# Shaping a nanobody against NudI

A tryptophan in a loop marks this site on the nucleoside triphosphatase NudI. Nearby, a strand presents a histidine and a phenylalanine, and the chain continues through a helix into another loop.

Target sequence: MRAIIVRDGRLLLVNAYPGDRSDLWCAPGGGVEPGQSLPDNLRREVREECGLTIEVGPLALVNEFHDPESGFHQVDLFFRCAITAGRIDPAWTDPDNVVHSRHFFAPAELGSIRLKPDSLTRVAFGNGGVPHYDPLEVLVP

Starting nanobody: QVQLVESGGALVQPGGSLRLSCAASGFTVSKYLMRWYRQAPGKEREWVAGMNSRGDSTSYEDSVKGRFTISRDDARNTVYLQMNSLKPEDTAVYYCNVLVGEEYWGQGTQVTVSS

In silico complex, binder last:
Amino acid sequence: MRAIIVRDGRLLLVNAYPGDRSDLWCAPGGGVEPGQSLPDNLRREVREECGLTIEVGPLALVNEFHDPESGFHQVDLFFRCAITAGRIDPAWTDPDNVVHSRHFFAPAELGSIRLKPDSLTRVAFGNGGVPHYDPLEVLVP
Amino acid sequence: QVQLVESGGALVQPGGSLRLSCAASGFTVSKYLMRWYRQAPGKEREWVAGMNSRGDSTSYEDSVKGRFTISRDDARNTVYLQMNSLKPEDTAVYYCNVLVGEEYWGQGTQVTVSS
Repeated sequence: MRAIIVRDGRLLLVNAYPGDRSDLWCAPGGGVEPGQSLPDNLRREVREECGLTIEVGPLALVNEFHDPESGFHQVDLFFRCAITAGRIDPAWTDPDNVVHSRHFFAPAELGSIRLKPDSLTRVAFGNGGVPHYDPLEVLVP
Repeated sequence: QVQLVESGGALVQPGGSLRLSCAASGFTVSKYLMRWYRQAPGKEREWVAGMNSRGDSTSYEDSVKGRFTISRDDARNTVYLQMNSLKPEDTAVYYCNVLVGEEYWGQGTQVTVSS
């Protein structure tokens, strides 16, 4: 699950891989724990990764990531969210030690970074409506 | 310690050119997102240009597109901003920026475009 968070016209992104092995950016979020709703899982993950309290809104994007060589296949759900409390603190520590970079990017800035999924910018800064669906996006390092 | 030191700011006439330099230490410029910002008097700091870690994707704020070019020299661990066709509205302190887990800033270099 992933949170699409736009504040003051800027999209919140985090490092996709721990450490300095990759320069890929993605939306904050993570896996689903059994027994919790999708919104509850997403609120927990965003709090852990970013130190933010969010309100989870509508589903905006369904994306399939896969690696044809290994057979890995994942369905990822992206929800439009709004920040209700907190702010990005440079000293914030992800308890899982995965997320170490957090930044709000303006649309013009996104051309100078690598991010996945490819449709994220269009969905994040577009109007609502019917959720977008991306089949079979290849995982990248 | 991550450090960024900008240089090359000067007084120039409209239509002139400048190249700013950002000498980096404490990290390798080719591993991180490098950016230029500027701040005019009484205004908030604004993003100007960015370059991904691979150096193969760049982007620019609309008002500088076609006039400014971000580049880097990996051997010197230095990032550049080539500024052409300068206008009075380009007058600002220019800052280099890197995201190494968090943001780091240089001290800035003053660019003044005056007729």

Residues are numbered sequentially along each chain, not by an antibody scheme. All structures here are predictions, and every binding outcome is computed from them rather than measured.

At the start, the nanobody's L99 rests on that tryptophan, W25, and on target H103. Its L33 lies against target F105, S112 and I113, while framework W47 covers target A108 and E109. Each candidate is built from the working design, the best so far, and compared with it.

## 1. K31->F and G101->E

Problem: What happens when K31->F puts an aromatic ring in CDR1 and G101->E adds an acid to CDR3?

Solution: The predicted effect is strongly negative. K31 has no steady partner beforehand, and G101 only grazes target H100 and S101, yet the candidate cannot be placed reliably on the target. These sparse contacts do not explain the loss.

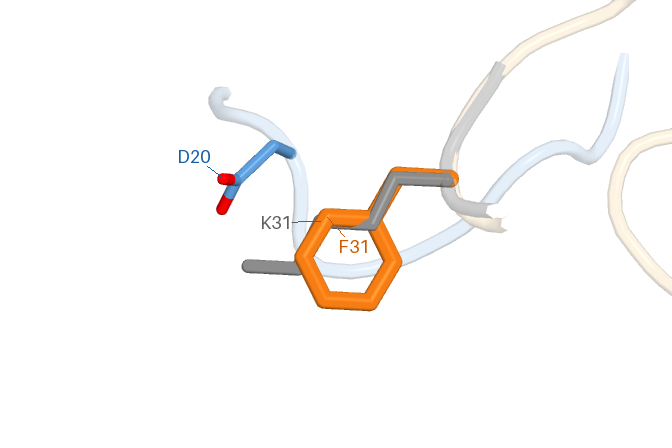
K31->F near target D20, overlaid on the earlier pose, with the old side chain gray, the new one orange and target residues blue. Here and below, any dashes link polar atoms that lie close in one sampled model; the text follows the consensus of the predictions, so the two can differ.

## 2. R54->W and S59->V

Problem: How does CDR2 respond to the more hydrophobic pair R54->W and S59->V?

Solution: This candidate scores far below the working design, with no dependable binding pose. Replacing R54 removes a positive charge beside target R114, but valine lacks the hydroxyl of S59, which hydrogen-bonds to target A108 and S112. That loss, or tryptophan's bulk, may outweigh any relief.

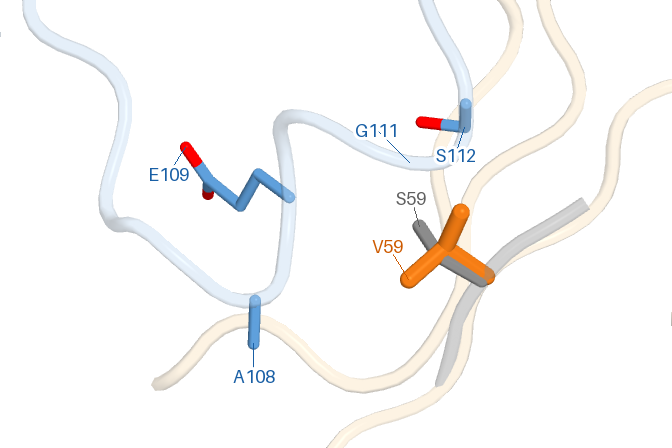
S59->V overlaid on the earlier pose, beside target A108, E109, G111 and S112.

## 3. K31->N and L99->T

Problem: What do smaller polar residues bring, with K31->N in CDR1 and L99->T in CDR3?

Solution: They are expected to hurt badly. L99 normally lies against target W25 and H103, and threonine may be too short to cover those rings. The new complex is too uncertain to confirm this.

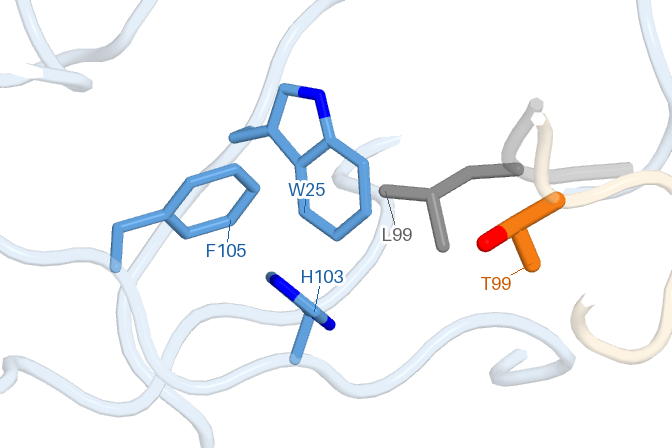
L99->T overlaid on the earlier pose, beside target W25, H103 and F105.

## 4. R54->H and G101->L

Problem: How does R54->H in CDR2 fare alongside G101->L in CDR3?

Solution: The result is a much poorer predicted binder, lacking a trustworthy pose. Mostly neutral histidine should ease repulsion from target R114. Its ring may fit poorly, however, or leucine may crowd target H100 and S101 where glycine needs little room.

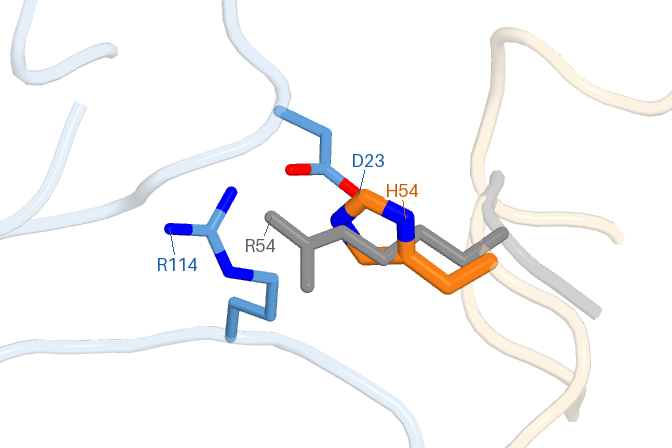
R54->H with target D23 and R114.

## 5. L33->N and S53->R

Problem: What follows from L33->N in CDR1 and S53->R in CDR2?

Solution: The candidate scores far below the working design. L33 sits against target F105, S112 and I113, and S53 hydrogen-bonds to target D23, but their replacements cannot be located with confidence. Asparagine probably suits the largely nonpolar patch poorly, and arginine may be too long despite complementing D23's charge.

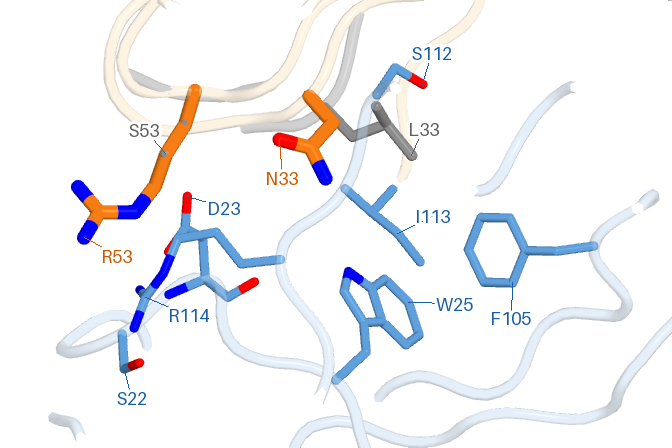
L33->N and S53->R overlaid on the earlier pose, near target D23, F105, S112 and I113.

## 6. G50->L and L99->F

Problem: What does extra hydrophobic bulk do, through G50->L in CDR2 and L99->F in CDR3?

Solution: It is expected to hurt greatly, and no convincing complex emerges. G50 just brushes target S112, while L99 already meets target W25 and H103. Either position may lack space for a larger residue.

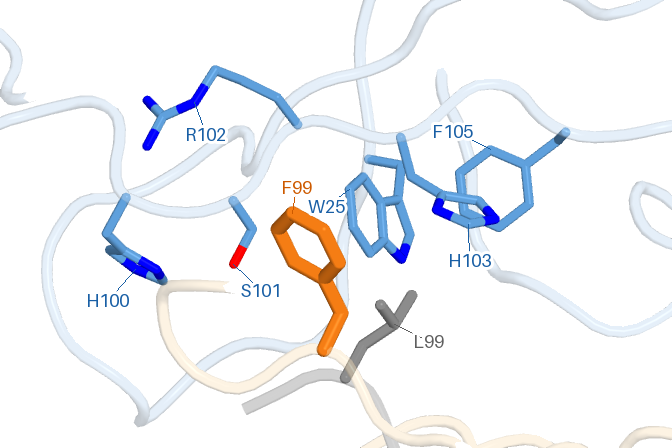
L99->F with target W25, H103 and F105.

## 7. R54->P and S57->L

Problem: What comes of R54->P and S57->L, which give CDR2 a rigid residue and a nonpolar one?

Solution: The predicted effect is strongly positive, and both substitutions are carried forward. P54 rests against target D23, and the like-charge pairing with target R114 is gone. Where S57 only skims target G111 and S112, L57 lies across S112, I113 and R114, although binder L33 loses its S112 contact. Less repulsion and fuller packing could both contribute.

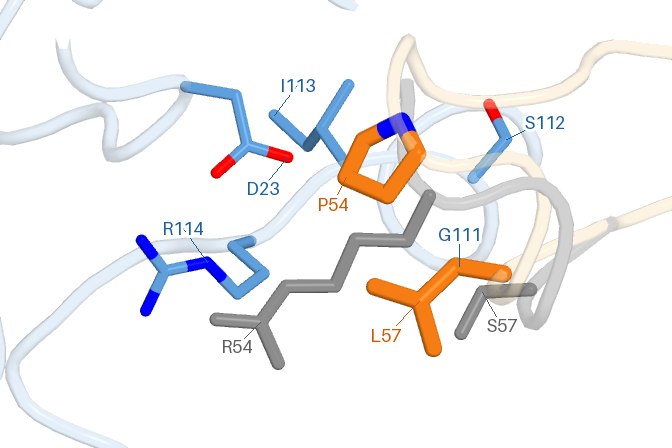
R54->P and S57->L with target D23, S112, I113 and R114.

## 8. R35->N and S59->N

Problem: How do two asparagines perform, R35->N in CDR1 and S59->N in CDR2?

Solution: The predicted effect is about neutral, so the working design stays. N35 gives up arginine's hydrogen bond and packing with target H103. N59 still lies on target G111 and S112 and bonds to the A108 backbone, but not to that of S112. The lost bonds appear dispensable here, unless the substitutions offset each other.

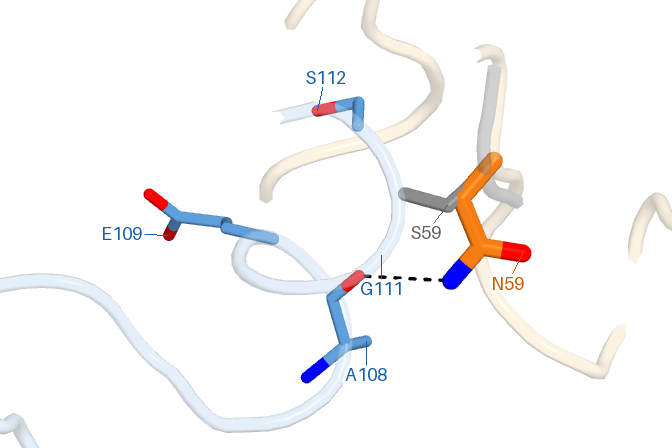
S59->N with target A108, E109, G111 and S112.

## 9. L57->V and T58->L

Problem: What if L57->V shortens one CDR2 side chain while T58->L enlarges its neighbour?

Solution: This is a better predicted binder and becomes the working design. V57 keeps target S112 and R114 but lets go of I113. Position 58 stays peripheral, grazing target G111 and no longer S112. Elsewhere, binder N52 gains a hydrogen bond to target D23, while binder S59 loses its bonds to the target backbone. The loop may settle more favorably, though the contacts alone do not explain the gain.

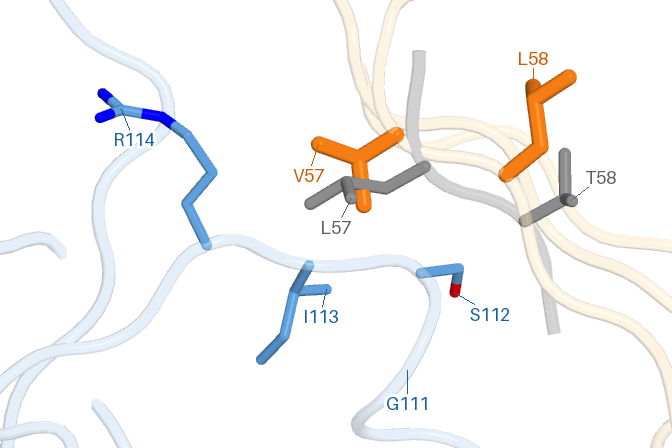
L57->V and T58->L with target G111, S112, I113 and R114.

## 10. V57->H and E103->Q

Problem: Where do V57->H in CDR2 and E103->Q in CDR3 take the design?

Solution: It scores far below the working design, and its placement becomes unreliable. A polar ring may fit against target S112 and R114 less well than valine does. Binder E103 touches target H103, so losing its charge could also matter.

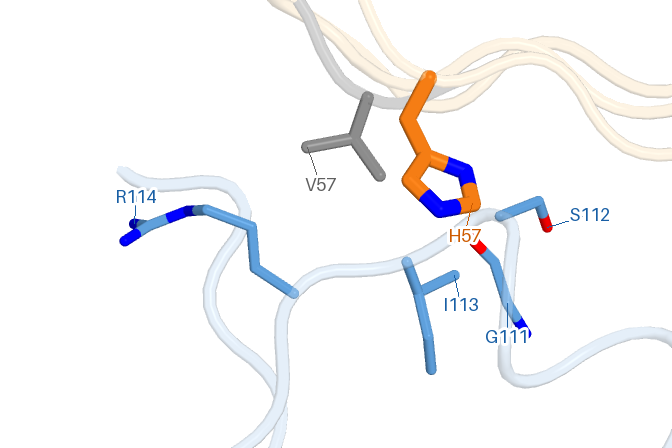
V57->H with target G111, S112, I113 and R114.

## 11. S53->Q and L99->E

Problem: What results from a longer side chain in CDR2, S53->Q, and an acid in CDR3, L99->E?

Solution: The pair is expected to hurt severely, leaving the binding mode unresolved. S53 now has only a marginal contact with target D23, whereas L99 still covers target W25 and H103. Burying a charge against those rings is a plausible cost.

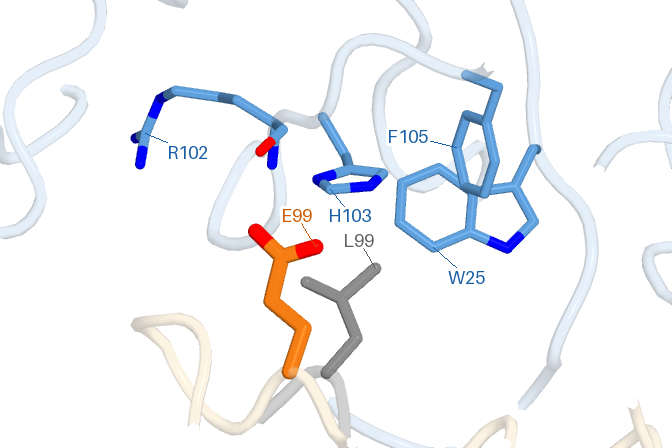
L99->E overlaid on the earlier pose, beside target W25, R102, H103 and F105.

## 12. G50->N and S53->A

Problem: How does CDR2 take G50->N, which adds an amide, and S53->A, which removes a hydroxyl?

Solution: The predicted effect is sharply negative, with no credible pose. G50 and S53 make only glancing contact with target S112 and D23, respectively. As in candidate 6, a side chain at position 50 may simply not fit.

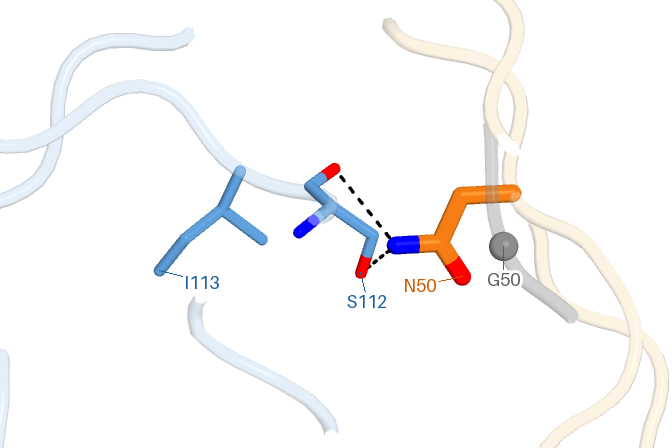
G50->N with target S112 and I113.

## 13. L33->R and L99->F

Problem: What happens when two leucines change, L33->R in CDR1 and L99->F in CDR3?

Solution: The candidate is a far poorer predicted binder, and its contacts cannot be trusted. Arginine brings charge to where leucine meets target F105 and I113, while phenylalanine may crowd target W25 and H103. Either could disrupt the nonpolar packing.

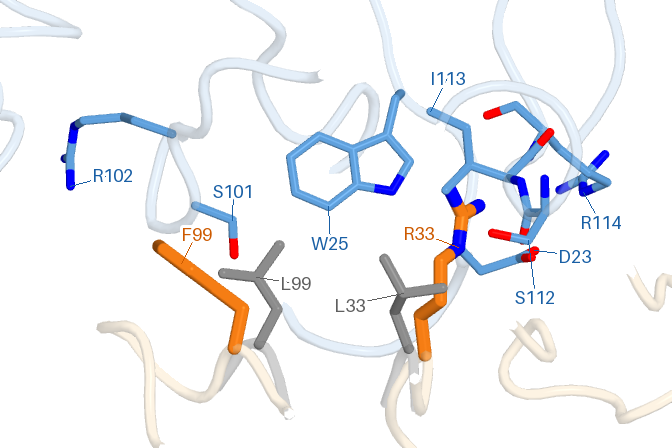
L33->R and L99->F overlaid on the earlier pose, near target W25, S112, I113 and R114.

## 14. S53->G and S59->D

Problem: What is the effect in CDR2 of removing a side chain, S53->G, and adding an acid, S59->D?

Solution: The candidate scores above the working design and replaces it. Like the serines before them, G53 grazes target D23 and D59 lies on target G111 and S112. The changes appear elsewhere: binder V57 reaches target I113 and binder L99 reaches target F105, while binder N52 loses its backbone hydrogen bond with target S112. A small shift toward better hydrophobic packing may explain the gain.

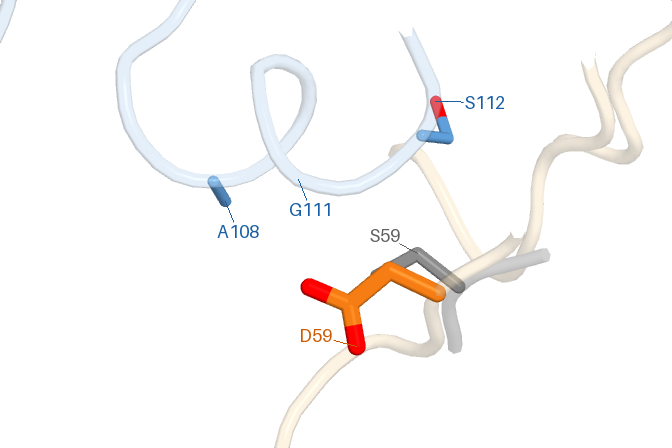
S59->D with target A108, G111 and S112.

## 15. D59->E and E103->K

Problem: What if D59->E lengthens the CDR2 acid and E103->K reverses a CDR3 charge?

Solution: Together they are expected to hurt heavily, and no reliable complex is found. Glutamate may overshoot the spot that aspartate occupies on target G111 and S112. Binder E103 hardly touches target H103 by now, but its charge could still matter.

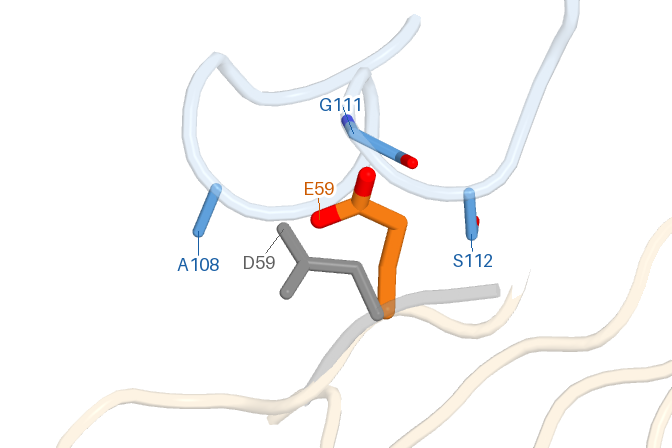
D59->E overlaid on the earlier pose, beside target A108, G111 and S112.

## The resulting design

Candidate 14 is the best overall, carrying S53->G, R54->P, S57->V, T58->L and S59->D. It is a far better predicted binder than the start, with a confidently modelled interface.

Final sequence: QVQLVESGGALVQPGGSLRLSCAASGFTVSKYLMRWYRQAPGKEREWVAGMNGPGDVLDYEDSVKGRFTISRDDARNTVYLQMNSLKPEDTAVYYCNVLVGEEYWGQGTQVTVSS

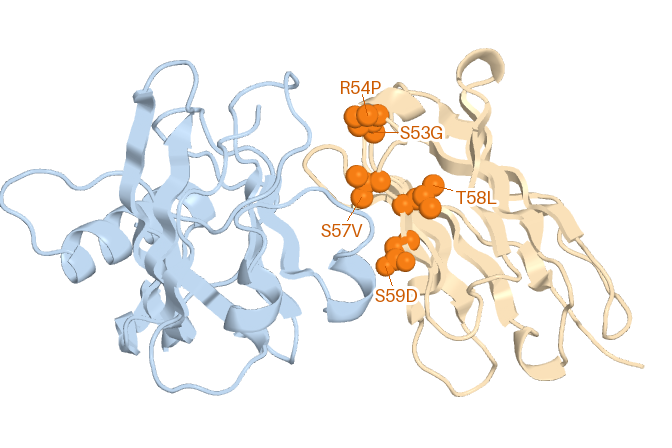
The final complex, with the target pale blue, the binder pale orange and side chains that differ from the start as orange spheres.

## What NudI wants from a binder

The predictions favor a nonpolar core, with binder L99 on target W25, H103 and F105, L33 on target F105 and I113, and W47 on target A108 and E109. Around it, binder K31 forms a salt bridge with target D20, N52 bonds to target D23, R35 and Y37 engage target E109, and E102 rests on target P90. R35 also bonds to target H103, though it appears replaceable.

In CDR2, they favor glycine at 53, proline rather than arginine at 54, an aliphatic residue at 57 against target S112 to R114, and a short polar or acidic residue at 59.

They disfavor candidates that put polar or charged residues at 33 or 99, phenylalanine at 99, aromatic rings at 54 or 57, or side chains on G50 or G101, as well as those that remove the acid at binder position 103. Because every substitution comes paired with another, these preferences remain inferences.